# Fitting a nanobody to a VRR-NUC domain protein

The starting design is a 124-residue nanobody set against a VRR-NUC domain-containing protein from Bacillales. All structures here are computer models, and every effect on binding is predicted from them, not measured.

Target: MTESQIENYLKQEIEKLNGLCLKFVSPGNKGVPDRIIILPNGNVVFAELKNGKQGRLSALQVRMQAVLKRLKCRTYVLTTKTEVDKLIAELRVEL

Starting nanobody: QVQLVESGGGLVQAGGSLRLSCAASRRSSSIGAMAWFRQAPGKEREFVAKIDWLDGSTTYGDSVKGRFTISRDNAEYLVYLQMDSLKPEDTAVYYCAARLGTFYRTSPEAFYYWGQGTQVTVSS

The predicted pose of the binder on its target:
């Protein structure tokens, strides 16, 4: 699957959980994750989408994810449909 | 998909040391953390140690803090557990586990992939 296909699949699966999967944009802050996920229980999760064969995090993305982790935020790098399915299963159990 | 292989278990006298290793069969930027759990006969699976893959930060269970050290070889997705000052109560099957993403929870339900386990026996 392409990165765009994985991203669209993630969005659709989150919407089935009655959540939001929004494009995350922060002008002036390069390297923010692609998506912010907001769930009905109030939990917030960040996700970066990469193609499994060619996708690597940039240095800016790595630094931003480290900052988010230090702030106790859940962050994911998702490269396949199977990885999206595992995240969805985890989130579903928590609802 | 991801398979975890533990090694390094065995029999050791109290006060001794062992080093466990865990290798992931598939290298992926998606693994966010790896951990060790243990299960003694008749007891529930207990959290031992976790290492977050992005920044190398570590978390330890209270019963092993100060005695055990988790470390990694980031390039190879290898994780080690150095166990020092071993006690008979450390006797258990030790399991390697991994998850996608970062998360502060250390319960078994927070981990996606599990190894088959390696026996550690500490004699008095």
């Amino acid at each position: 699957m392409t990165e765009s296909q994985i991203e669209n699949y993630l969005k659709q699966e989150i919407e089935k959980l009655n959540g939001l999967c929004l494009k995350f944009v922060s002008p002036g802050n390069k390297g923010v994750p692609d998506r912010i996920i907001i769930l009905p229980n109030g939990n917030v999760v960040f996700a970066e989408l990469k193609n499994g064969k060619q996708g690597r995090l940039s240095a800016l993305q790595v630094r931003m994810q480290a900052v988010l982790k230090r702030l106790k935020c859940r962050t994911y790098v998702l490269t396949t449909k199977t990885e999206v399915d595992k995240l969805i299963a985890e989130l579903r159990v928590e609802l | 998909q991801v398979q975890l292989v533990e090694s390094g278990g065995g029999l050791v006298q109290a006060g001794g040391s062992l080093r466990l290793s865990c290798a992931a069969s598939r290298r992926s930027s998606s693994i966010g953390a790896m951990a060790w759990f243990r299960q003694a006969p008749g007891k529930e699976r207990e959290f031992v140690a976790k290492i977050d893959w992005l920044d190398g930060s570590t978390t330890y269970g209270d019963s092993v803090k100060g005695r055990f050290t988790i470390s990694r070889d980031n390039a190879e997705y290898l994780v080690y557990l150095q166990m020092d000052s071993l006690k008979p109560e450390d006797t258990a099957v030790y399991y390697c586990a991994a998850r996608l993403g970062t998360f502060y929870r250390t319960s078994p339900e927070a981990f996606y992939y599990w190894g088959q386990g390696t026996q550690v026996t500490v004699s008095s």

Numbering runs sequentially along each chain, without an antibody scheme. Replacements are always in the binder.

All three CDR loops touch the target. CDR1 hydrogen-bonds through Ser30 to the target's Val77 backbone and Glu83. CDR2 surrounds the target's helical Lys69 with Asp52, Asp55 and Ser57. CDR3 follows the target strand at Thr75 and Tyr76 and reaches the helix bearing Lys86 and Glu90.

## 1. Tyr113Val

Tyr113, in CDR3, rests against the target's Lys86. Is Tyr113Val predicted to disrupt association?

Result: No, predicted association is about the same, and the starting design stays. Valine makes no lasting contact. Elsewhere, the binder's Arg105 gains a salt bridge to target Glu94, while Asp55, Ser57 and Tyr112 lose polar bonds. The tyrosine's packing seems dispensable.

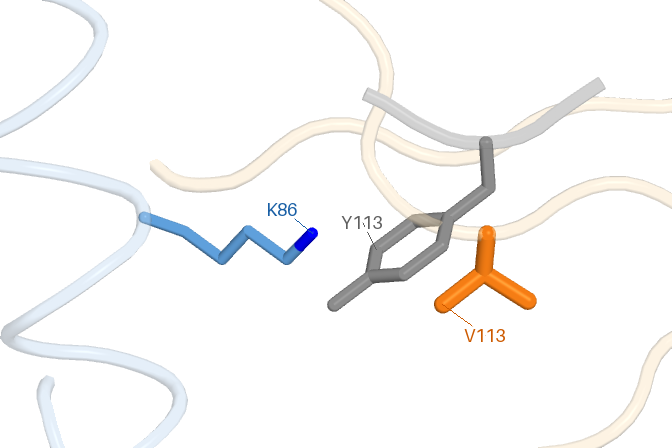
Tyr113Val beside target Lys86, with the old side chain gray, the new one orange and target residues blue. Only one of the repeated predictions is pictured each time, with dashes for its possible hydrogen bonds; the discussion ignores those that don't recur across predictions.

## 2. Phe103Ile

Phe103, in CDR3, lies against Arg74 in a target loop. With Phe103Ile, is predicted binding increased, decreased or unchanged?

Result: Decreased in the prediction, so phenylalanine stays. The variant cannot be placed reliably on the target. A flat aromatic ring probably suits arginine's planar, charged end better than a branched aliphatic group does.

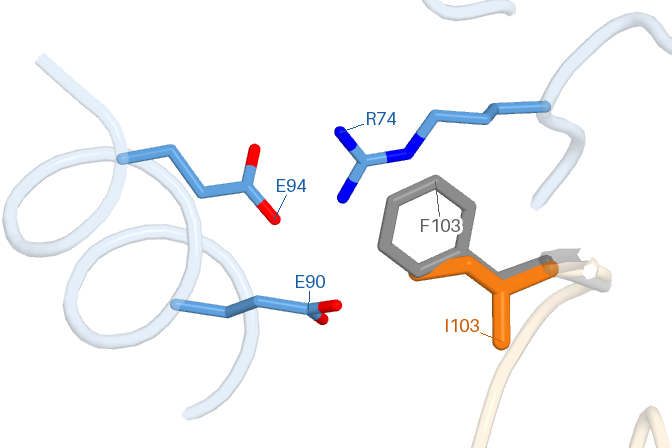
Phe103Ile with target Arg74, Glu90 and Glu94.

## 3. Ser29Phe

Ser29, in CDR1, only grazes the target's Val77 and Thr79. Should we expect Ser29Phe to boost binding?

Result: No, expect little change, and the replacement is not kept. The ring packs against target Lys50, Gly55, Arg56, Val77 and Thr79, but touching more residues evidently need not mean fitting better.

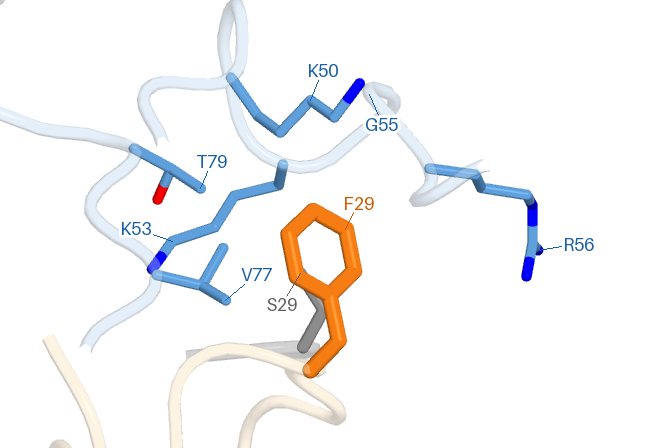
Ser29Phe among target Lys50, Gly55, Arg56, Val77 and Thr79.

## 4. Ser29Ile

Ser29 still sits lightly on the target's Val77 and Thr79. Does Ser29Ile weaken the modelled interaction?

Result: No, the modelled interaction tightens, and this becomes the best design so far. Isoleucine packs against target Lys50, Val77 and Thr79. Its compact, branched hydrocarbon probably matches this patch better than either a small hydroxyl or a broad ring.

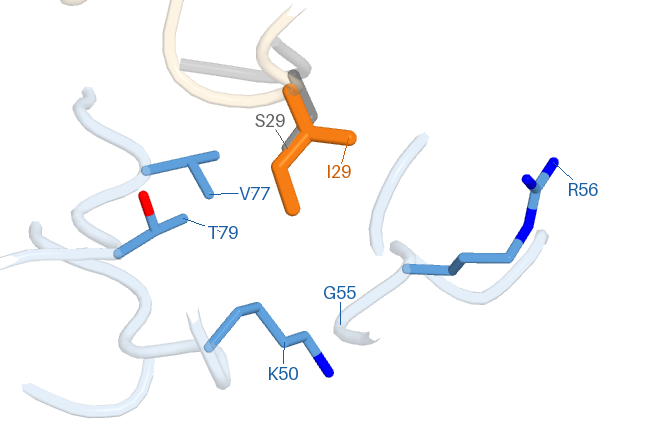
Ser29Ile near target Lys50, Val77 and Thr79.

## 5. Ser30Tyr

Ser30, in CDR1, hydrogen-bonds to the target's Glu83. Would Ser30Tyr be predicted to bind better or worse than the best design so far?

Result: Far worse in the prediction, so serine stays. No convincing arrangement of the complex emerges. Tyrosine also has a hydroxyl, but carries it on a long ring that may not fit here.

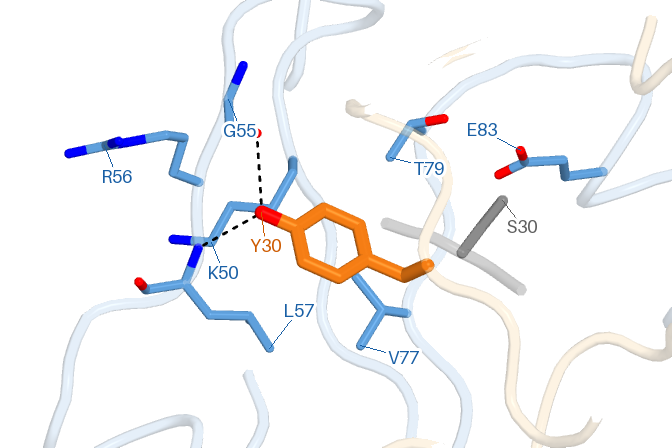
Ser30Tyr with target Val77, Thr79 and Glu83.

## 6. Ala110Thr

Ala110, in CDR3, has no regular contact with the target. Is Ala110Thr predicted to disrupt association?

Result: No, predicted association is essentially unaffected, and the replacement is set aside. Threonine just brushes target Glu90, and the binder's Arg26 now meets target Lys53. Position 110 appears peripheral.

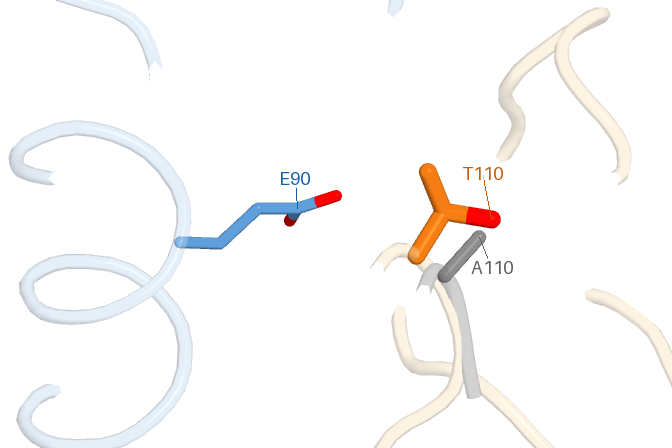
Ala110Thr near target Glu90.

## 7. Leu100Phe

Leu100, in CDR3, packs against the target's Tyr76 and Glu83. With Leu100Phe, is predicted binding increased, decreased or unchanged?

Result: Decreased in the model, so leucine stays. Phenylalanine keeps both contacts and adds target Lys86, so the contacts do not explain the decline. A rigid ring may sit less comfortably between strand and helix.

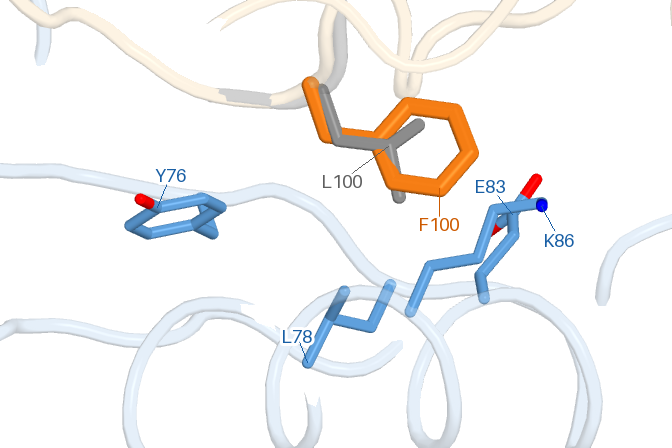
Leu100Phe among target Tyr76, Leu78, Glu83 and Lys86.

## 8. Ile29Thr + Thr102Ser

Ile29 packs against the target's Lys50, Val77 and Thr79. Thr102, in CDR3, touches target Lys69 and hydrogen-bonds to Cys73 and Thr75. Should we expect Ile29Thr + Thr102Ser to boost binding?

Result: No, expect a decline, and neither is kept. Thr29 only skims target Gly55 and Thr79, while Ser102 keeps the hydrogen bonds but leaves Lys69. Both give up nonpolar packing, and either could be responsible.

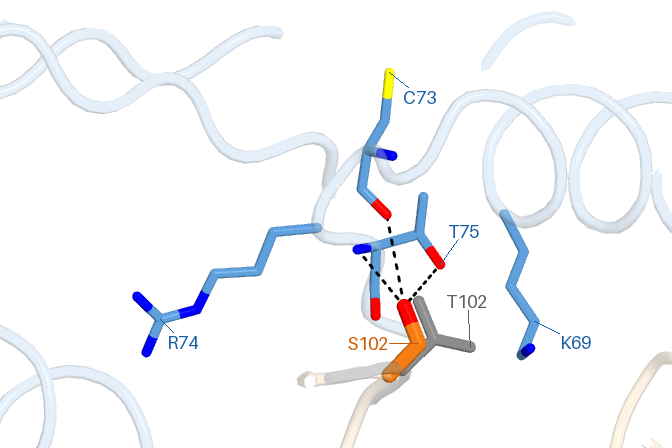
Thr102Ser, one of the two replacements, with target Lys69, Cys73, Arg74 and Thr75.

## 9. Phe103Tyr + Ala110Thr

Phe103 lies against the target's Arg74, while Ala110 has no steady partner. Does Phe103Tyr + Ala110Thr weaken the modelled interaction?

Result: No, the modelled interaction tightens, and both join the best design so far. Tyr103 still packs on target Arg74, and Thr110 grazes Glu90. Since Ala110Thr alone was neutral, tyrosine is the likelier contributor, though it is not tested alone. Its more polar ring may suit these charged surroundings, but no new hydrogen bond appears.

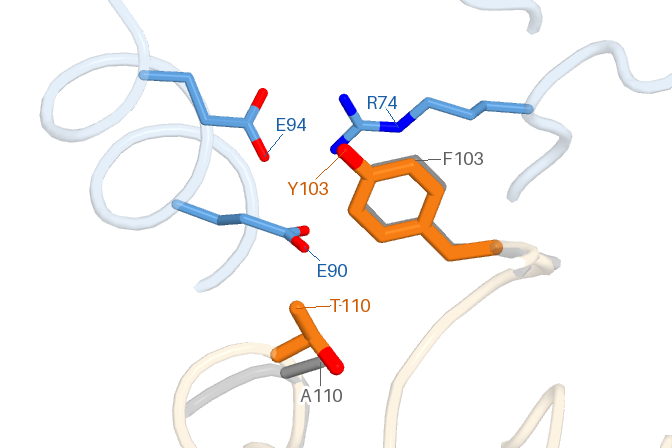
Phe103Tyr + Ala110Thr with target Arg74, Glu90 and Glu94.

## 10. Ser30Asn

Ser30 donates a hydrogen bond to the target's Glu83. Would Ser30Asn be predicted to bind better or worse than the best design so far?

Result: Much worse in the prediction, and serine remains. Asparagine bonds to target Thr79 instead. The binder's Leu54 leaves target Ala66, and its Arg99 loses a hydrogen bond to Tyr76 while moving away from the like-charged Arg74. Even modest extra bulk may shift the whole binder.

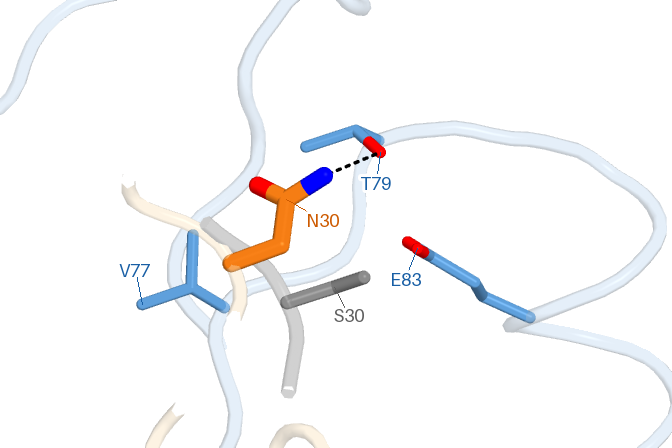
Ser30Asn with target Val77, Thr79 and Glu83.

## 11. Thr102Gly

Thr102 packs on the target's Lys69 and hydrogen-bonds to the backbone of Cys73 and Thr75, and to the Thr75 side chain. Is Thr102Gly predicted to disrupt association?

Result: Yes, predicted association is severely disrupted, so threonine stays. Only the backbone-to-backbone bond with target Thr75 survives. The binder's Asp55 also loses target Lys69, and Leu54 loses Ala66, suggesting that threonine's side chain helps hold CDR2 in place too.

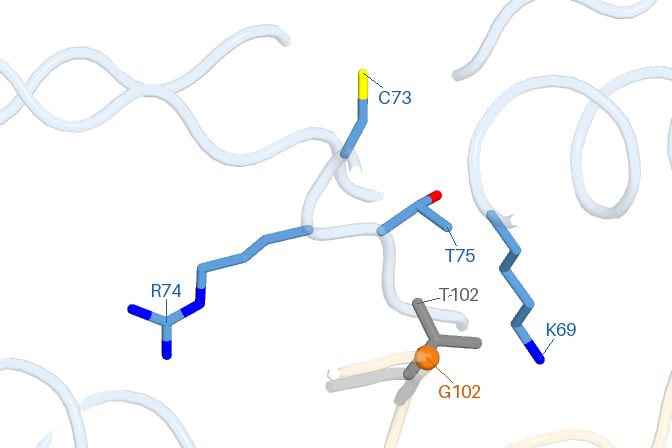
Thr102Gly with target Lys69, Cys73, Arg74 and Thr75.

## 12. Tyr112Phe

Tyr112, in CDR3, packs against the target's Lys86 and Glu90 and hydrogen-bonds to the latter. With Tyr112Phe, is predicted binding increased, decreased or unchanged?

Result: Roughly unchanged in the model, and tyrosine is retained. Phenylalanine keeps the packing without the hydrogen bond. That bond probably adds little, perhaps because water can satisfy the glutamate equally well.

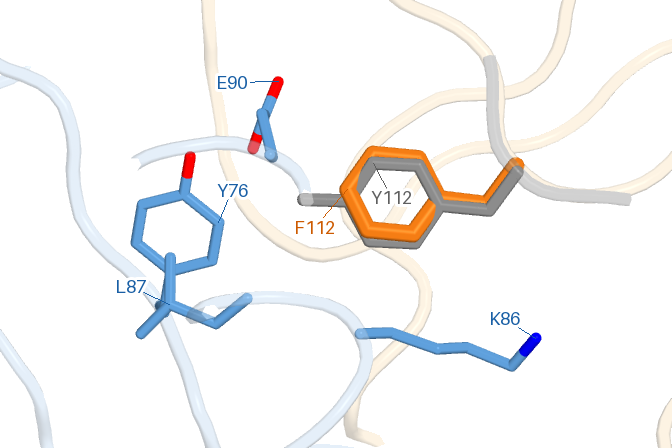
Tyr112Phe with target Tyr76, Lys86, Leu87 and Glu90.

## 13. Arg26Lys

Arg26, in CDR1, makes no consistent contact with the target. Should we expect Arg26Lys to boost binding?

Result: No, expect no real change, and arginine stays. Lysine preserves the positive charge and likewise finds no partner, so the interface probably senses little difference.

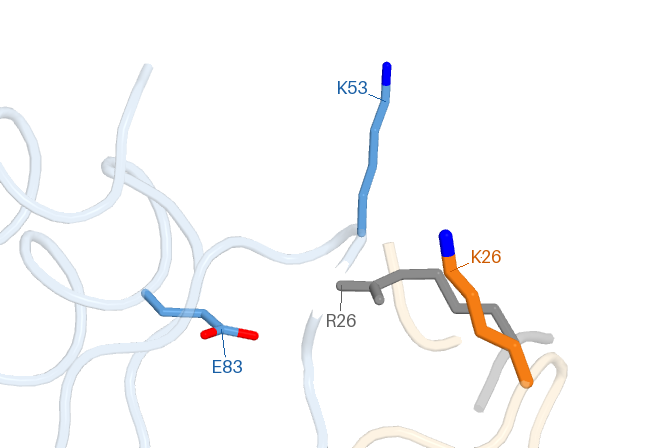
Arg26Lys with target Lys53 and Glu83.

## 14. Ile29Trp + Tyr112Lys

Ile29 sits against the target's Lys50, Val77 and Thr79, and Tyr112 against its Lys86 and Glu90. Does Ile29Trp + Tyr112Lys weaken the modelled interaction?

Result: Yes, the modelled interaction weakens greatly, and both are dropped. The complex has no dependable placement. Tryptophan may crowd its patch, while lysine removes a ring and brings positive charge near target Lys86. Their effects cannot be separated.

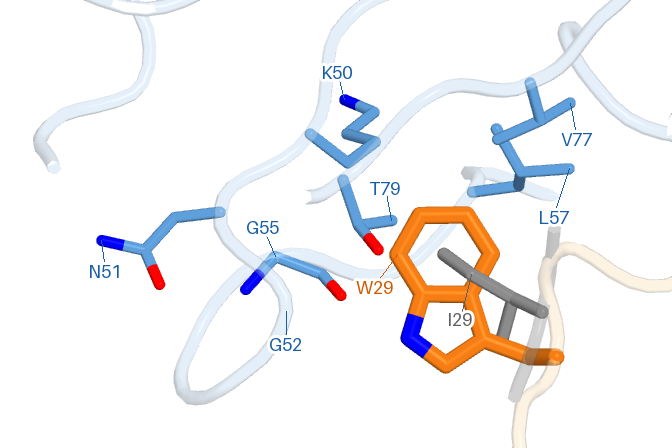
Ile29Trp, one of the two replacements, with target Lys50, Gly55, Leu57, Val77 and Thr79.

## 15. Ile29His

Ile29 covers the target patch formed by Lys50, Val77 and Thr79. Would Ile29His be predicted to bind better or worse than the best design so far?

Result: Far worse in the prediction, so isoleucine stays. Histidine makes only glancing contact with target Leu57 and Val77. A polar ring probably substitutes poorly for close hydrocarbon packing.

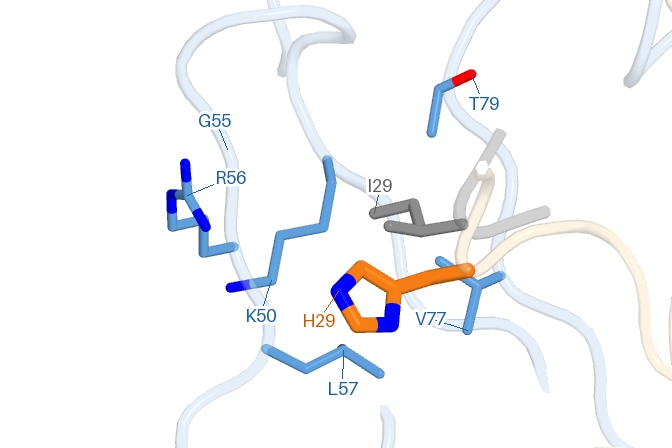
Ile29His with target Lys50, Leu57, Val77 and Thr79.

## 16. Leu54Phe + Gly101Gln

Leu54, in CDR2, packs against the target's Gln65, Ala66 and Lys69. Gly101, in CDR3, lightly touches target Thr75 and Tyr76. Is Leu54Phe + Gly101Gln predicted to disrupt association?

Result: Yes, predicted association is badly disrupted, and neither is kept. No trustworthy bound arrangement is found. Both add bulk, and glycine may be what lets CDR3 approach the strand, but neither replacement is tested alone.

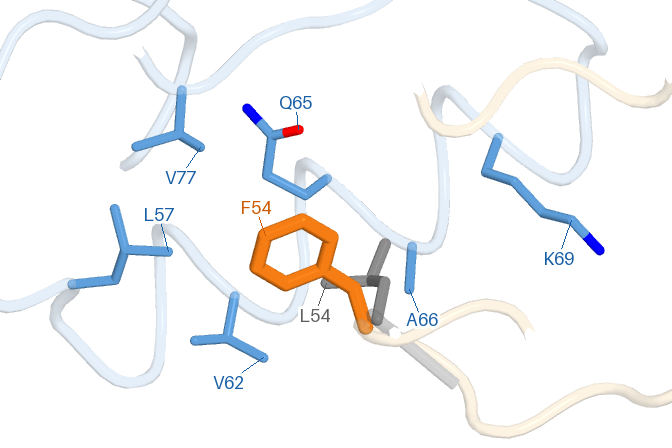
Leu54Phe, one of the two replacements, with target Val62, Gln65, Ala66 and Lys69.

## 17. Asp52Asn

Asp52, in CDR2, packs against the target's Lys69 and forms a salt bridge with it. With Asp52Asn, is predicted binding increased, decreased or unchanged?

Result: Decreased in the model, so aspartate stays. Asparagine still touches the lysine but cannot form the salt bridge, and the binder's Leu54 slips off target Ala66. With shape nearly conserved, the lost charge is the likely cause.

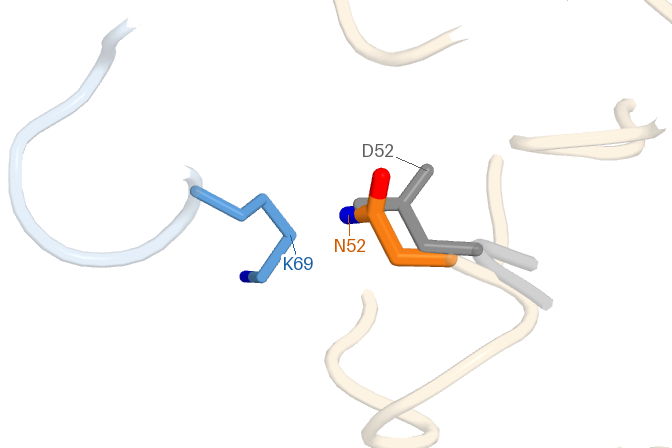
Asp52Asn beside target Lys69.

## 18. Ser30Trp

Ser30 offers its hydroxyl to the target's Glu83. Should we expect Ser30Trp to boost binding?

Result: No, expect a steep decline, and serine is kept. The model finds no credible way to seat the binder. Tyrosine, asparagine and tryptophan all fare badly here, which suggests little room for anything larger than serine.

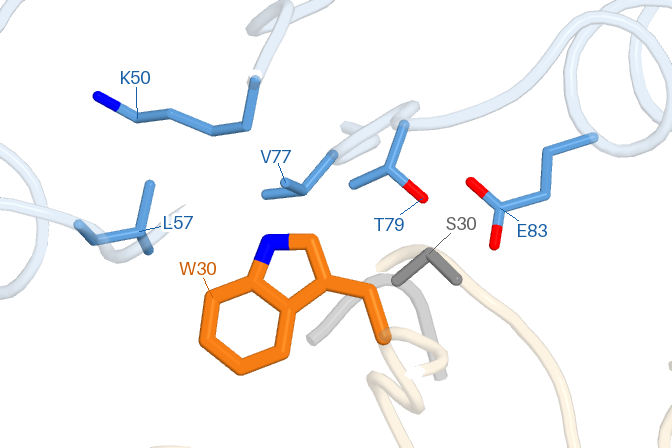
Ser30Trp with target Val77, Thr79 and Glu83.

## 19. Leu54Ile

Leu54 lies along the target helix at Gln65, Ala66 and Lys69. Does Leu54Ile weaken the modelled interaction?

Result: No, the modelled interaction tightens, and the replacement is carried forward. Isoleucine keeps those contacts and also reaches target Val62. Moving the branch point probably improves the nonpolar fit without adding bulk.

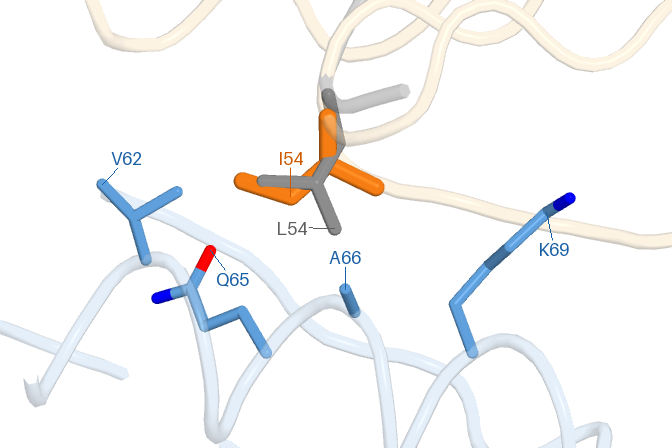
Leu54Ile with target Val62, Gln65, Ala66 and Lys69.

## What this target wants

The best design overall carries Ser29Ile + Leu54Ile + Phe103Tyr + Ala110Thr. It is predicted to bind far better than the start, with a confidently modelled interface.

Final nanobody: QVQLVESGGGLVQAGGSLRLSCAASRRSISIGAMAWFRQAPGKEREFVAKIDWIDGSTTYGDSVKGRFTISRDNAEYLVYLQMDSLKPEDTAVYYCAARLGTYYRTSPETFYYWGQGTQVTVSS

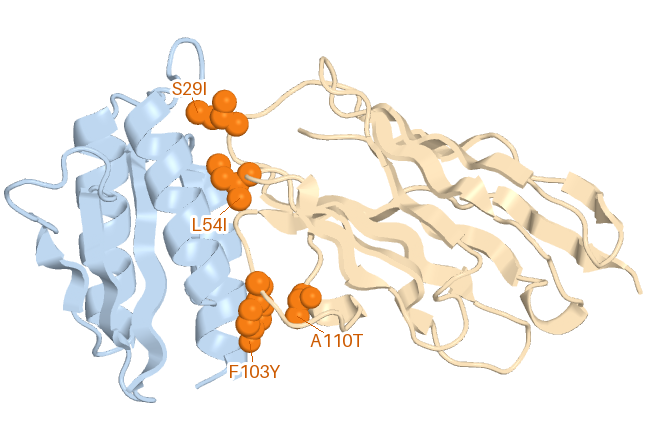
The final complex, with the target pale blue, the binder pale orange and side chains that differ from the start as orange spheres.

The predictions favor compact, branched hydrocarbons at three binder positions: isoleucine at 29 against target Lys50, Val77 and Thr79, isoleucine at 54 along the helix from Val62 to Lys69, and leucine at 100 against Tyr76. They favor an aromatic ring at 103, probably tyrosine, against target Arg74.

The favored polar anchors are the binder's Ser30 for target Glu83, a negatively charged Asp52 for Lys69, and Thr102 for the Cys73 and Thr75 backbone. Binder positions 26, 110 and 113 tolerate the replacements tried, and Tyr112 can spare its hydroxyl.

By these predictions, avoid enlarging position 30, placing histidine at 29 or phenylalanine at 100, neutralizing 52, or removing the side chain at 102 or the ring at 103. Extra contacts alone do not improve predicted binding here, and the side chain's shape appears to matter more.